# Mutations on a minibinder against Sodefrin-like factor, trial by trial

The target is Sodefrin-like factor, from Salamandroidea.

Target sequence: MSYIPAVLPDGRGLRCNQCLGRNQYTCLNPTSVPCHNSTCATISELSSFPDKDFPTYYQSCLNLPVAACNTRMRLSVTGYMKLRVTFNCCNNKNNCNRAQYEWQEEDVPSNSYQCPVCYHENSTEPCDAGVNMMNCTENEFECVTFIGTLKRGDDSVRQLSFRGCIIKDGCKSGFAGLYGTTNVGNYTLTCKDAKKVEISI

Starting binder sequence: MTREEKKKLLREYLEFVNKLSKKDRRELRKHMKKKAPELVKLDYATFLREDVEDLDEEEFDKVFYALAEFVEKKKKQ

A model of the two together, with the target as the first chain:
Amino acid sequence: MSYIPAVLPDGRGLRCNQCLGRNQYTCLNPTSVPCHNSTCATISELSSFPDKDFPTYYQSCLNLPVAACNTRMRLSVTGYMKLRVTFNCCNNKNNCNRAQYEWQEEDVPSNSYQCPVCYHENSTEPCDAGVNMMNCTENEFECVTFIGTLKRGDDSVRQLSFRGCIIKDGCKSGFAGLYGTTNVGNYTLTCKDAKKVEISI
Amino acid sequence: MTREEKKKLLREYLEFVNKLSKKDRRELRKHMKKKAPELVKLDYATFLREDVEDLDEEEFDKVFYALAEFVEKKKKQ
């Protein structure tokens, strides 16, 4: 069974903004493209590393599952790295995918969950967090372990081994389907439930 | 000033905005909330498209002049 987005009154298919801005909070060369049997989308990505931040702004006609629309990806390695992605979809009119770059950044209170935290460059072994834990925030309810190589928004490459907090089911996608930060070669990405911490009165 | 001249300047303002620090980007957001509150969630680069049929001249001018004010002020200090 396939879902068909709303068809415009004149019987023509939907049109969407099309643009890719790597290392940019907005793309400066937008065009409009036809979108058949799909939706218009905006994907805003911020990938922060210890040395530099890499924003990526992408607009396109995308065939996303309905459940993926209007969702967020969130992964945090306190003190070292974070990934923030926003997926916005629309099909109510031509070029509706024009939302501003959406920040998910902000220091927010702990959500009462904790995960081991560590970050090592040039390591092929799971990093050893020892006793180091981080507080998770927002909807980060799982702990992530990653080993692999990432290509960043400026095409620079980093071999990384890290642990931290991630949203529920975040390991199902990881860095897949992103237009800024991508995996290079083999990688390991595993998630498990984070542990809730009781605060003593 | 013609629409095409405004679009050329808008591109330059958005190029400047793309290079802002995180702090200055927050300042820009506050400025736009004051000057054009109904347009704060709009990606202003949408006005750079060649397609003119869905261009709202009032929205465009409001965004253009608000951005111009911010960028020109920032360039001075």

Every structure and binding effect described here was computed by structure-based prediction; none was measured.

## Trial 1: N18Q

N18 sits in helix 1 of the binder, and this trial mutated it to glutamine. Variant N18Q was annotated as strongly affinity-lowering in the predictions, far below the incumbent, which at this point was the starting design. In the incumbent, the N18 side chain hydrogen-bonded to the backbone of the target's Y25 and T26. With Q18 the model never settled on a reliable placement of the binder, so there are no new contacts to compare. Glutamine keeps the same polar amide on a longer side chain, so the extra length may have been what failed to fit here. The incumbent stayed as it was.

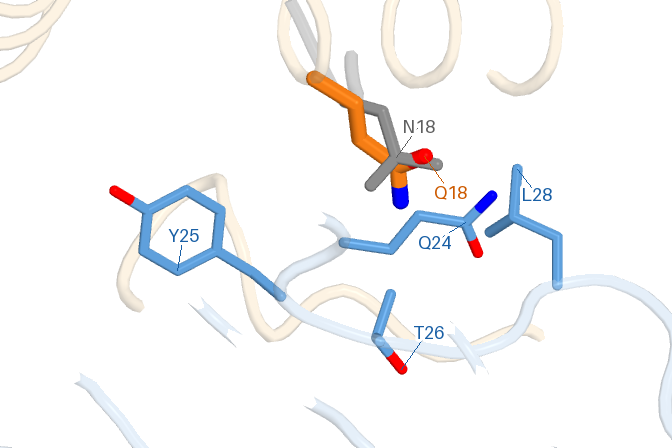
Close-up of N18Q near the target's Q24, Y25, T26 and L28, with the old side chain in gray, the new one in orange and the target's residues in blue. Each close-up shows one of several predicted models, with close polar atoms joined by dashes; the text counts only contacts that most of the models share.

## Trial 2: N18M

The same helix 1 position was mutated to methionine, again in the starting design. It seems that N18M, when placed in the incumbent, was very unfavorable to predicted binding. The residue being replaced was the one whose side chain hydrogen-bonded to the backbone of the target's Y25 and T26. Methionine is nonpolar and cannot make those bonds, which is a likely reason for the drop. Again the prediction gave no trustworthy pose, so what M18 would touch is unknown. The starting design remained the incumbent.

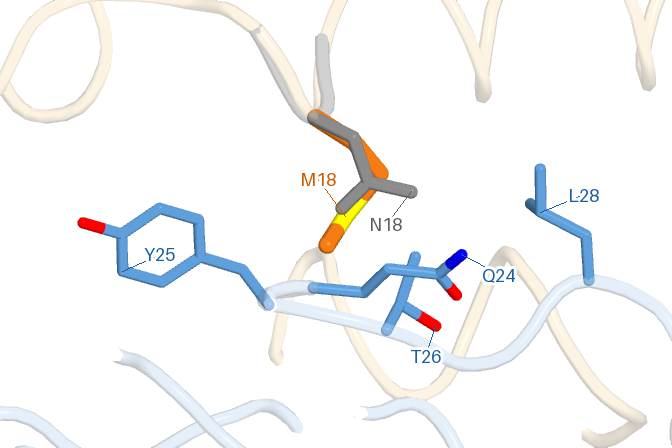
Close-up of N18M, the variant laid onto the earlier design's pose, with the target's Q24, Y25, T26 and L28.

## Trial 3: R11Q

R11 lies earlier in helix 1, and here it became glutamine. Within the binder, the R11Q change greatly decreased its predicted affinity for the target. In the incumbent, the R11 side chain made two kinds of hydrogen bond, one to the backbone of the target's L28 and one to the target's N29. Glutamine is still polar, but it is shorter and carries no charge, so it probably could not replace what arginine did. The model offered no dependable pose for this variant, so the loss of those bonds is inferred and not seen. The incumbent did not change.

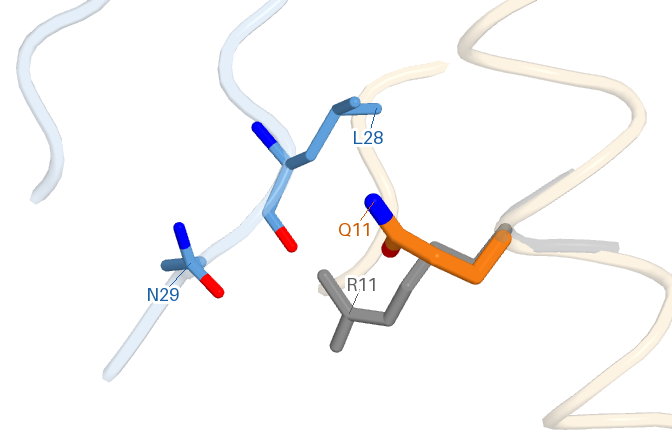
Close-up of R11Q, the variant laid onto the earlier design's pose, with the target's L28 and N29.

## Trial 4: V52D

V52 is in a loop of the binder, and this mutation swapped a nonpolar side chain for an acidic one. V52D on the binder: predicted binding up vs. the incumbent, by a clear margin. Neither V52 nor D52 had a steady contact with the target, so any benefit had to be indirect. Elsewhere, the binder's A45 came to pack against the target's L28, and D51 against S32. In exchange, N18 lost its hydrogen bonds to the backbone of Y25 and T26, and R25 lost its contact with W103. That mixed balance does not explain the gain. V52D was carried forward, and the starting design plus V52D became the new incumbent.

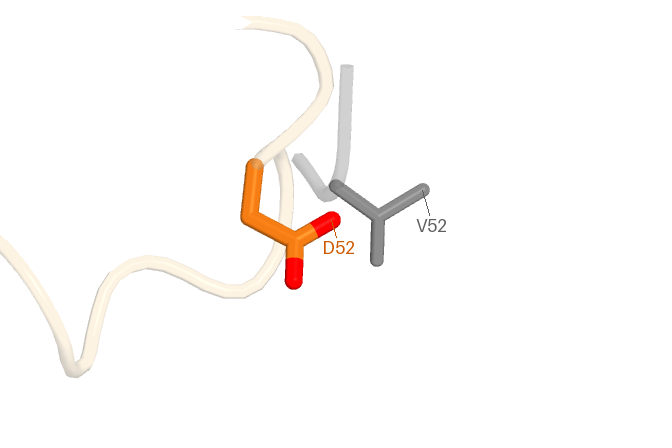
Close-up of V52D, where no target residue is close enough to be drawn.

## Trial 5: L14I

In helix 1, L14 was mutated to isoleucine. With L14I, the binder may well bind the target just as before, according to the prediction. L14 packed against the target's L28 in the incumbent, and I14 did the same. The two side chains are nonpolar and equal in size, differing only in where they branch, which fits the flat result. Since nothing was gained, the incumbent kept L14.

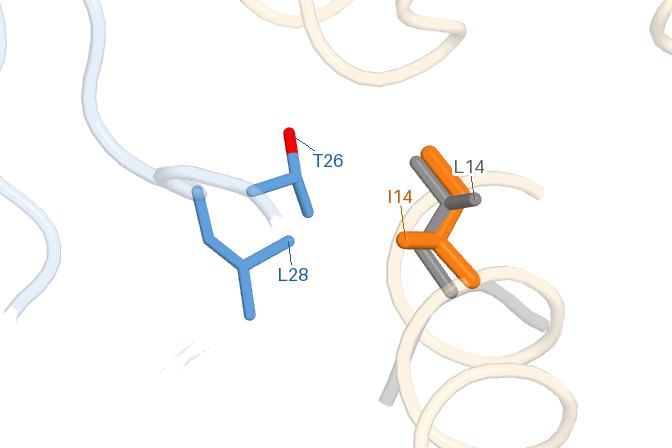
Close-up of L14I with the target's T26 and L28.

## Trial 6: R25A

R25, in helix 2, was cut back to alanine. Variant R25A was annotated as affinity-preserving in the predictions, about level with the incumbent. R25 had packed against the target's Y25, while A25 kept no steady contact with the target at all. Losing that contact at no visible cost suggests that it contributed little to predicted binding. R25 stayed in the incumbent.

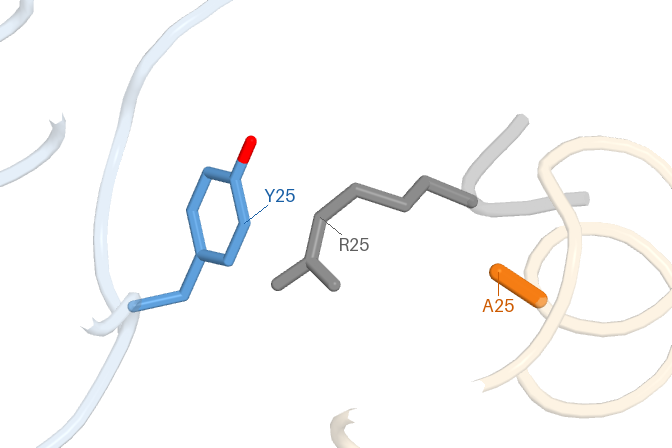
Close-up of R25A with the target's Y25.

## Trial 7: R49Q

R49 sits in a loop of the binder and was mutated to glutamine. It seems that R49Q, when placed in the incumbent, was very unfavorable to predicted binding. R49 had hydrogen-bonded to the target's N17 and packed against P30, T31, S32 and N95. Q49 managed only slight contact with N17 and R98, and the whole pose shifted. With that shift, backbone hydrogen bonds from the binder's K41 to Q100 and from D43 to R98 disappeared, as did the packing of L42 on R98. New contacts appeared, including a salt bridge from D54 to the target's K93, but the ranking still fell far. Glutamine's shorter, uncharged side chain probably could not cover the same ground as arginine. The incumbent was unchanged.

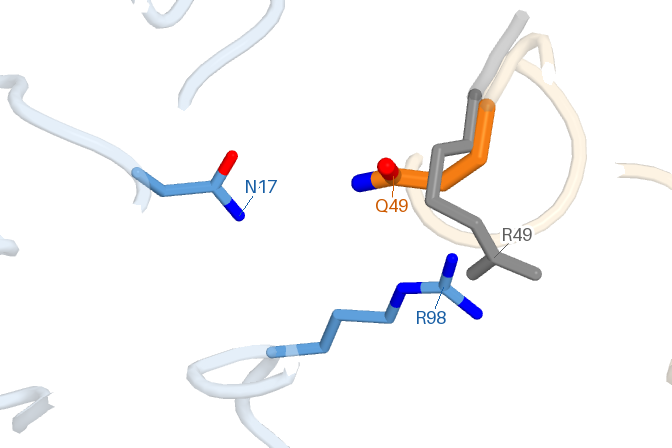
Close-up of R49Q, the old binder laid onto the new pose, with the target's N17 and R98.

## Trial 8: L48F

L48, at helix 3, was mutated to phenylalanine. Within the binder, the L48F change greatly decreased its predicted affinity for the target. L48 packed against the target's L28 in the incumbent. Phenylalanine is also nonpolar, so greasiness alone was not enough; its larger aromatic ring may simply have been too big for the space. No reliable pose came out of the prediction, so this cannot be checked against new contacts. L48 remained in the incumbent.

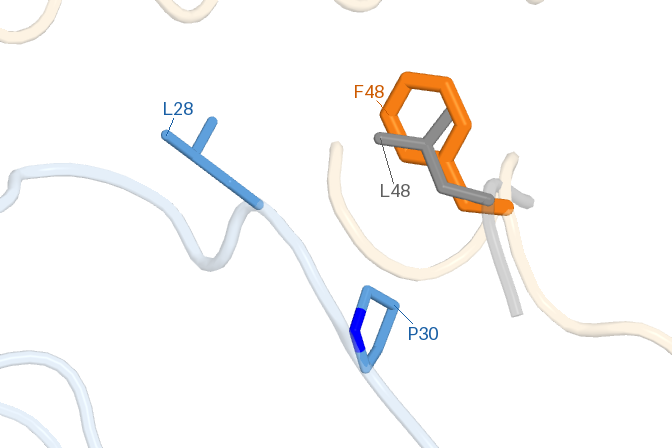
Close-up of L48F with the target's L28 and P30.

## Trial 9: R25M

This trial returned to R25 in helix 2, this time with methionine. R25M on the binder: predicted binding down vs. the incumbent, clearly but not drastically. Locally the mutation looked good, because M25 kept the contact with the target's Y25 and added one with W103. N18 also regained its hydrogen bonds to the backbone of Y25 and T26. Farther away, D43 lost its hydrogen bond to T26, A45 its packing on L28, and T46 its packing on R98. Those losses may outweigh the gains, but the contacts do not settle it. Loss of arginine's charge is a poor explanation, since R25A lost it too and held level. The incumbent kept R25.

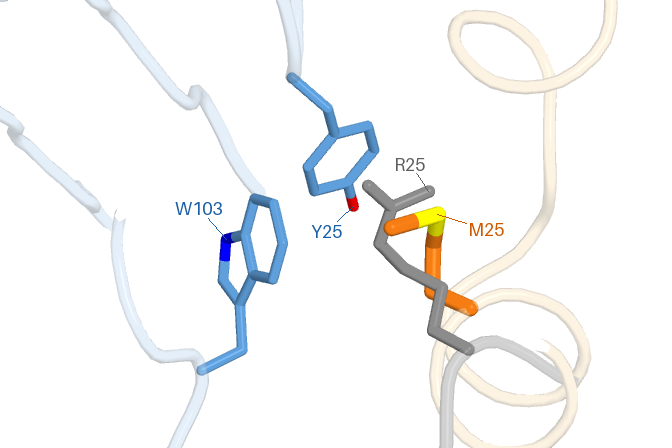
Close-up of R25M with the target's Y25 and W103.

## Trial 10: D51A

D51, in the same loop region as position 52, was mutated to alanine. With D51A, the binder may well bind the target far less avidly, as predicted. D51 packed against the target's S32, a small polar residue. Alanine removes both the charge and most of the side chain, so it probably leaves little to meet that serine. The model reached no convincing pose, so the new arrangement is unknown. D51 stayed.

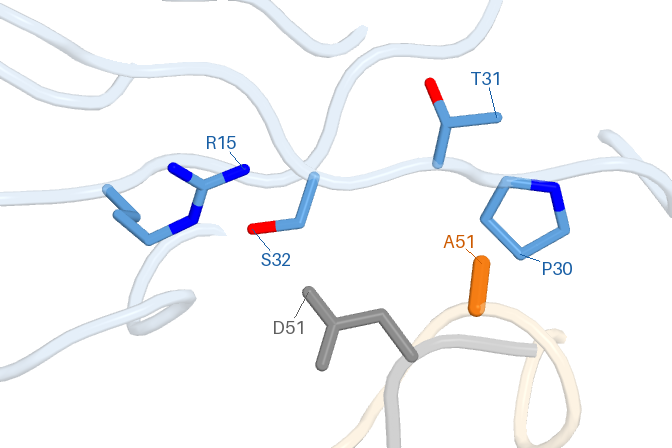
Close-up of D51A, the variant laid onto the earlier design's pose, with the target's R15, P30, T31 and S32.

## Trial 11: E59N

E59 lies in helix 4, and here it became asparagine. Variant E59N was annotated as strongly affinity-lowering in the predictions. E59 had formed a salt bridge with the target's R98; N59 had no steady contact with the target. Asparagine is neutral, so it cannot pair with arginine's positive charge, and that is the likely root of the loss. The damage reached the loop as well, where R49 lost its hydrogen bond to N17 and its packing on S32, and D51 also lost S32. The incumbent, still the starting design plus V52D, was retained.

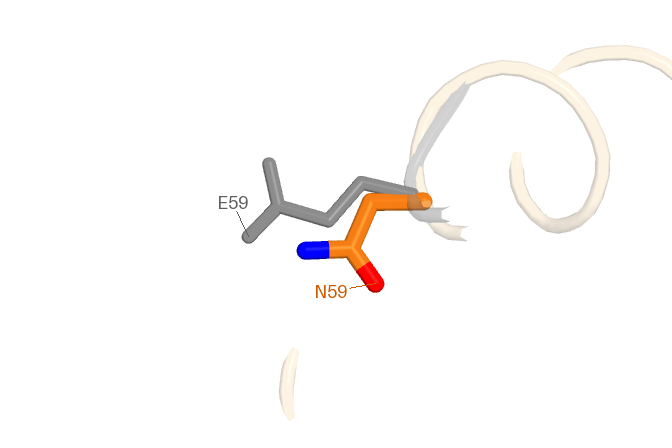
Close-up of E59N, the old binder laid onto the new pose, where no target residue is close enough to be drawn.

## Trial 12: N18Q

The mutation from trial 1 was tried again, now in an incumbent that carried V52D. It seems that N18Q, when placed in this incumbent, was favorable to predicted binding, by a clear margin. Here N18 had only slight contact with the target's Q24, Y25, T26 and L28. Q18 packed against Q24, and its side chain hydrogen-bonded to the backbone of Y25 and T26. The longer amide probably reached what asparagine no longer did in this background. V52D is the only difference between the two backgrounds, so the value of glutamine appears to depend on it, though the contacts do not show how. N18Q was carried forward, making the incumbent the starting design plus V52D + N18Q.

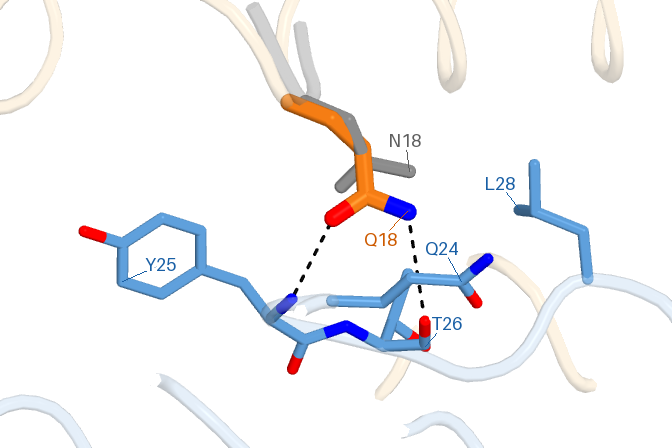
Close-up of N18Q with the target's Q24, Y25, T26 and L28.

## Trial 13: R29F

R29, in helix 2, was mutated to phenylalanine. Within the binder, the R29F change did not noticeably alter its predicted affinity for the target. R29 had both packed against the target's E102 and formed a salt bridge with it. F29 kept the packing but, being uncharged, lost the salt bridge. The level result suggests that this charge pair added little to predicted binding. R29 stayed in the incumbent.

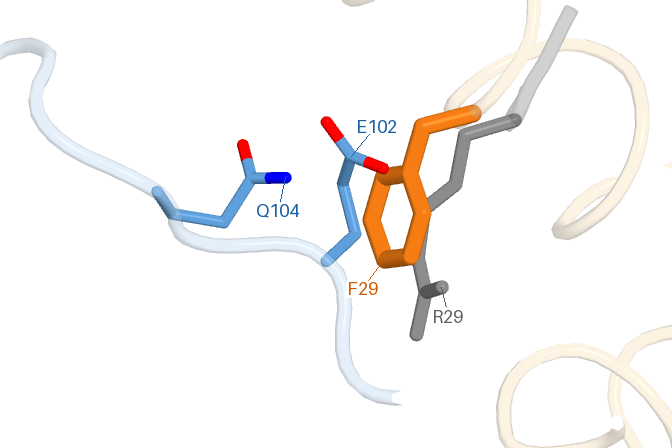
Close-up of R29F with the target's E102 and Q104.

## Trial 14: R49S

The loop residue R49 was tested again, this time as serine. R49S on the binder: predicted binding far down vs. the incumbent. R49 was hydrogen-bonded to the target's N17 and packed against P30, T31, S32 and N95, whereas S49 had no steady contact with the target. Serine is polar but very short, so it probably cannot span that surface. Backbone hydrogen bonds from K41 to Q100 and from D43 to R98 were lost too, along with R29's packing on E102. The incumbent kept R49.

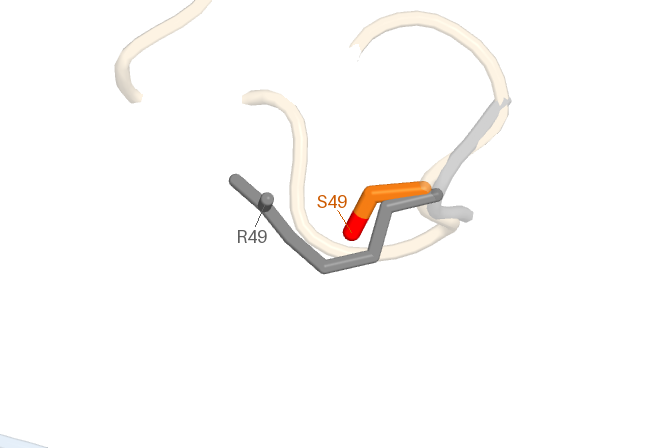
Close-up of R49S, the old binder laid onto the new pose, where no target residue is close enough to be drawn.

## Trial 15: E59A

E59, in helix 4, was mutated to alanine. With E59A, the binder may well bind the target less avidly, a plain predicted drop. The salt bridge to the target's R98 vanished and A59 made no steady contact in its place. Like asparagine, alanine has no negative charge to offer R98, which probably explains the shared direction. T46 also lost its packing on R98, D51 its packing on S32, and D54 its hydrogen bond to N95. The incumbent stood.

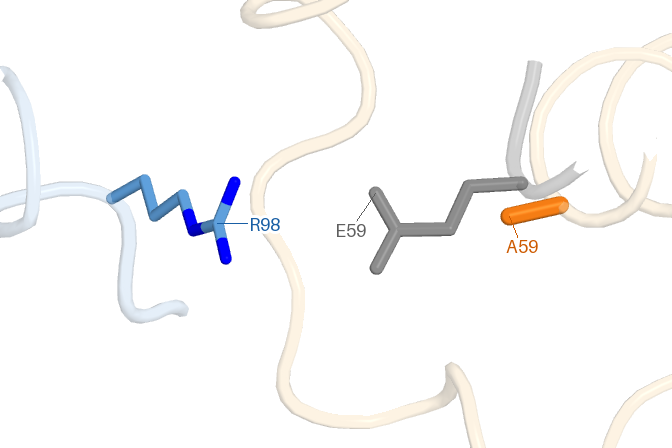
Close-up of E59A with the target's R98.

## The best design

The overall best was the starting design plus V52D + N18Q, predicted to bind far better than the starting design.

Best binder sequence: MTREEKKKLLREYLEFVQKLSKKDRRELRKHMKKKAPELVKLDYATFLREDDEDLDEEEFDKVFYALAEFVEKKKKQ

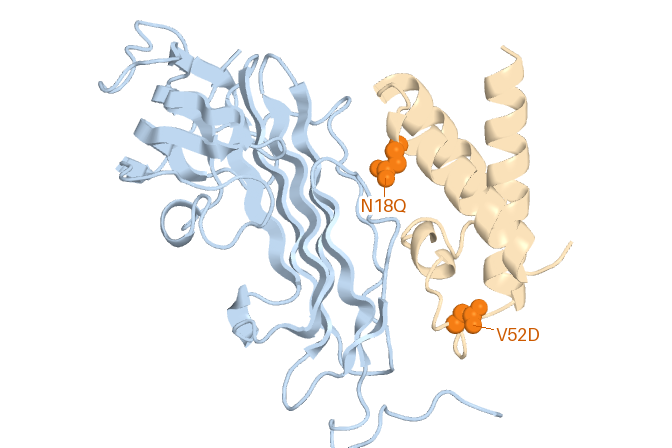
The whole final complex, with the target in pale blue, the binder in pale orange and the side chains that differ from the start as orange spheres.

## What this target wants from a binder

The predictions favor a long, positively charged side chain at 49, where arginine spans the target's N17, P30, T31, S32 and N95; both glutamine and serine cost a great deal. They also favor arginine at 11, beside L28 and N29, though only glutamine was tried against it.

The target's L28 calls for compact nonpolar side chains. Leucine and isoleucine served equally at 14, while at 48 leucine was favored over the bulkier phenylalanine.

The target's R98 calls for an acid at 59, since both neutral replacements lowered predicted binding. An acid is also favored at 51, near S32, with alanine the only alternative tested.

Position 18 wants a polar side chain that can hydrogen-bond to the backbone of Y25 and T26. Glutamine was favored only once D52 was present, and methionine was tried only without it. Aspartate at 52 helped without touching the target, for reasons the contacts leave open.

Positions 25 and 29 look more forgiving: alanine at 25 and phenylalanine at 29 were both neutral. Even so, methionine at 25 lowered predicted binding despite adding a contact, so more local contact is not a safe guide by itself. The main things to avoid are shortening or neutralizing R49, removing the acid at 59, and enlarging L48.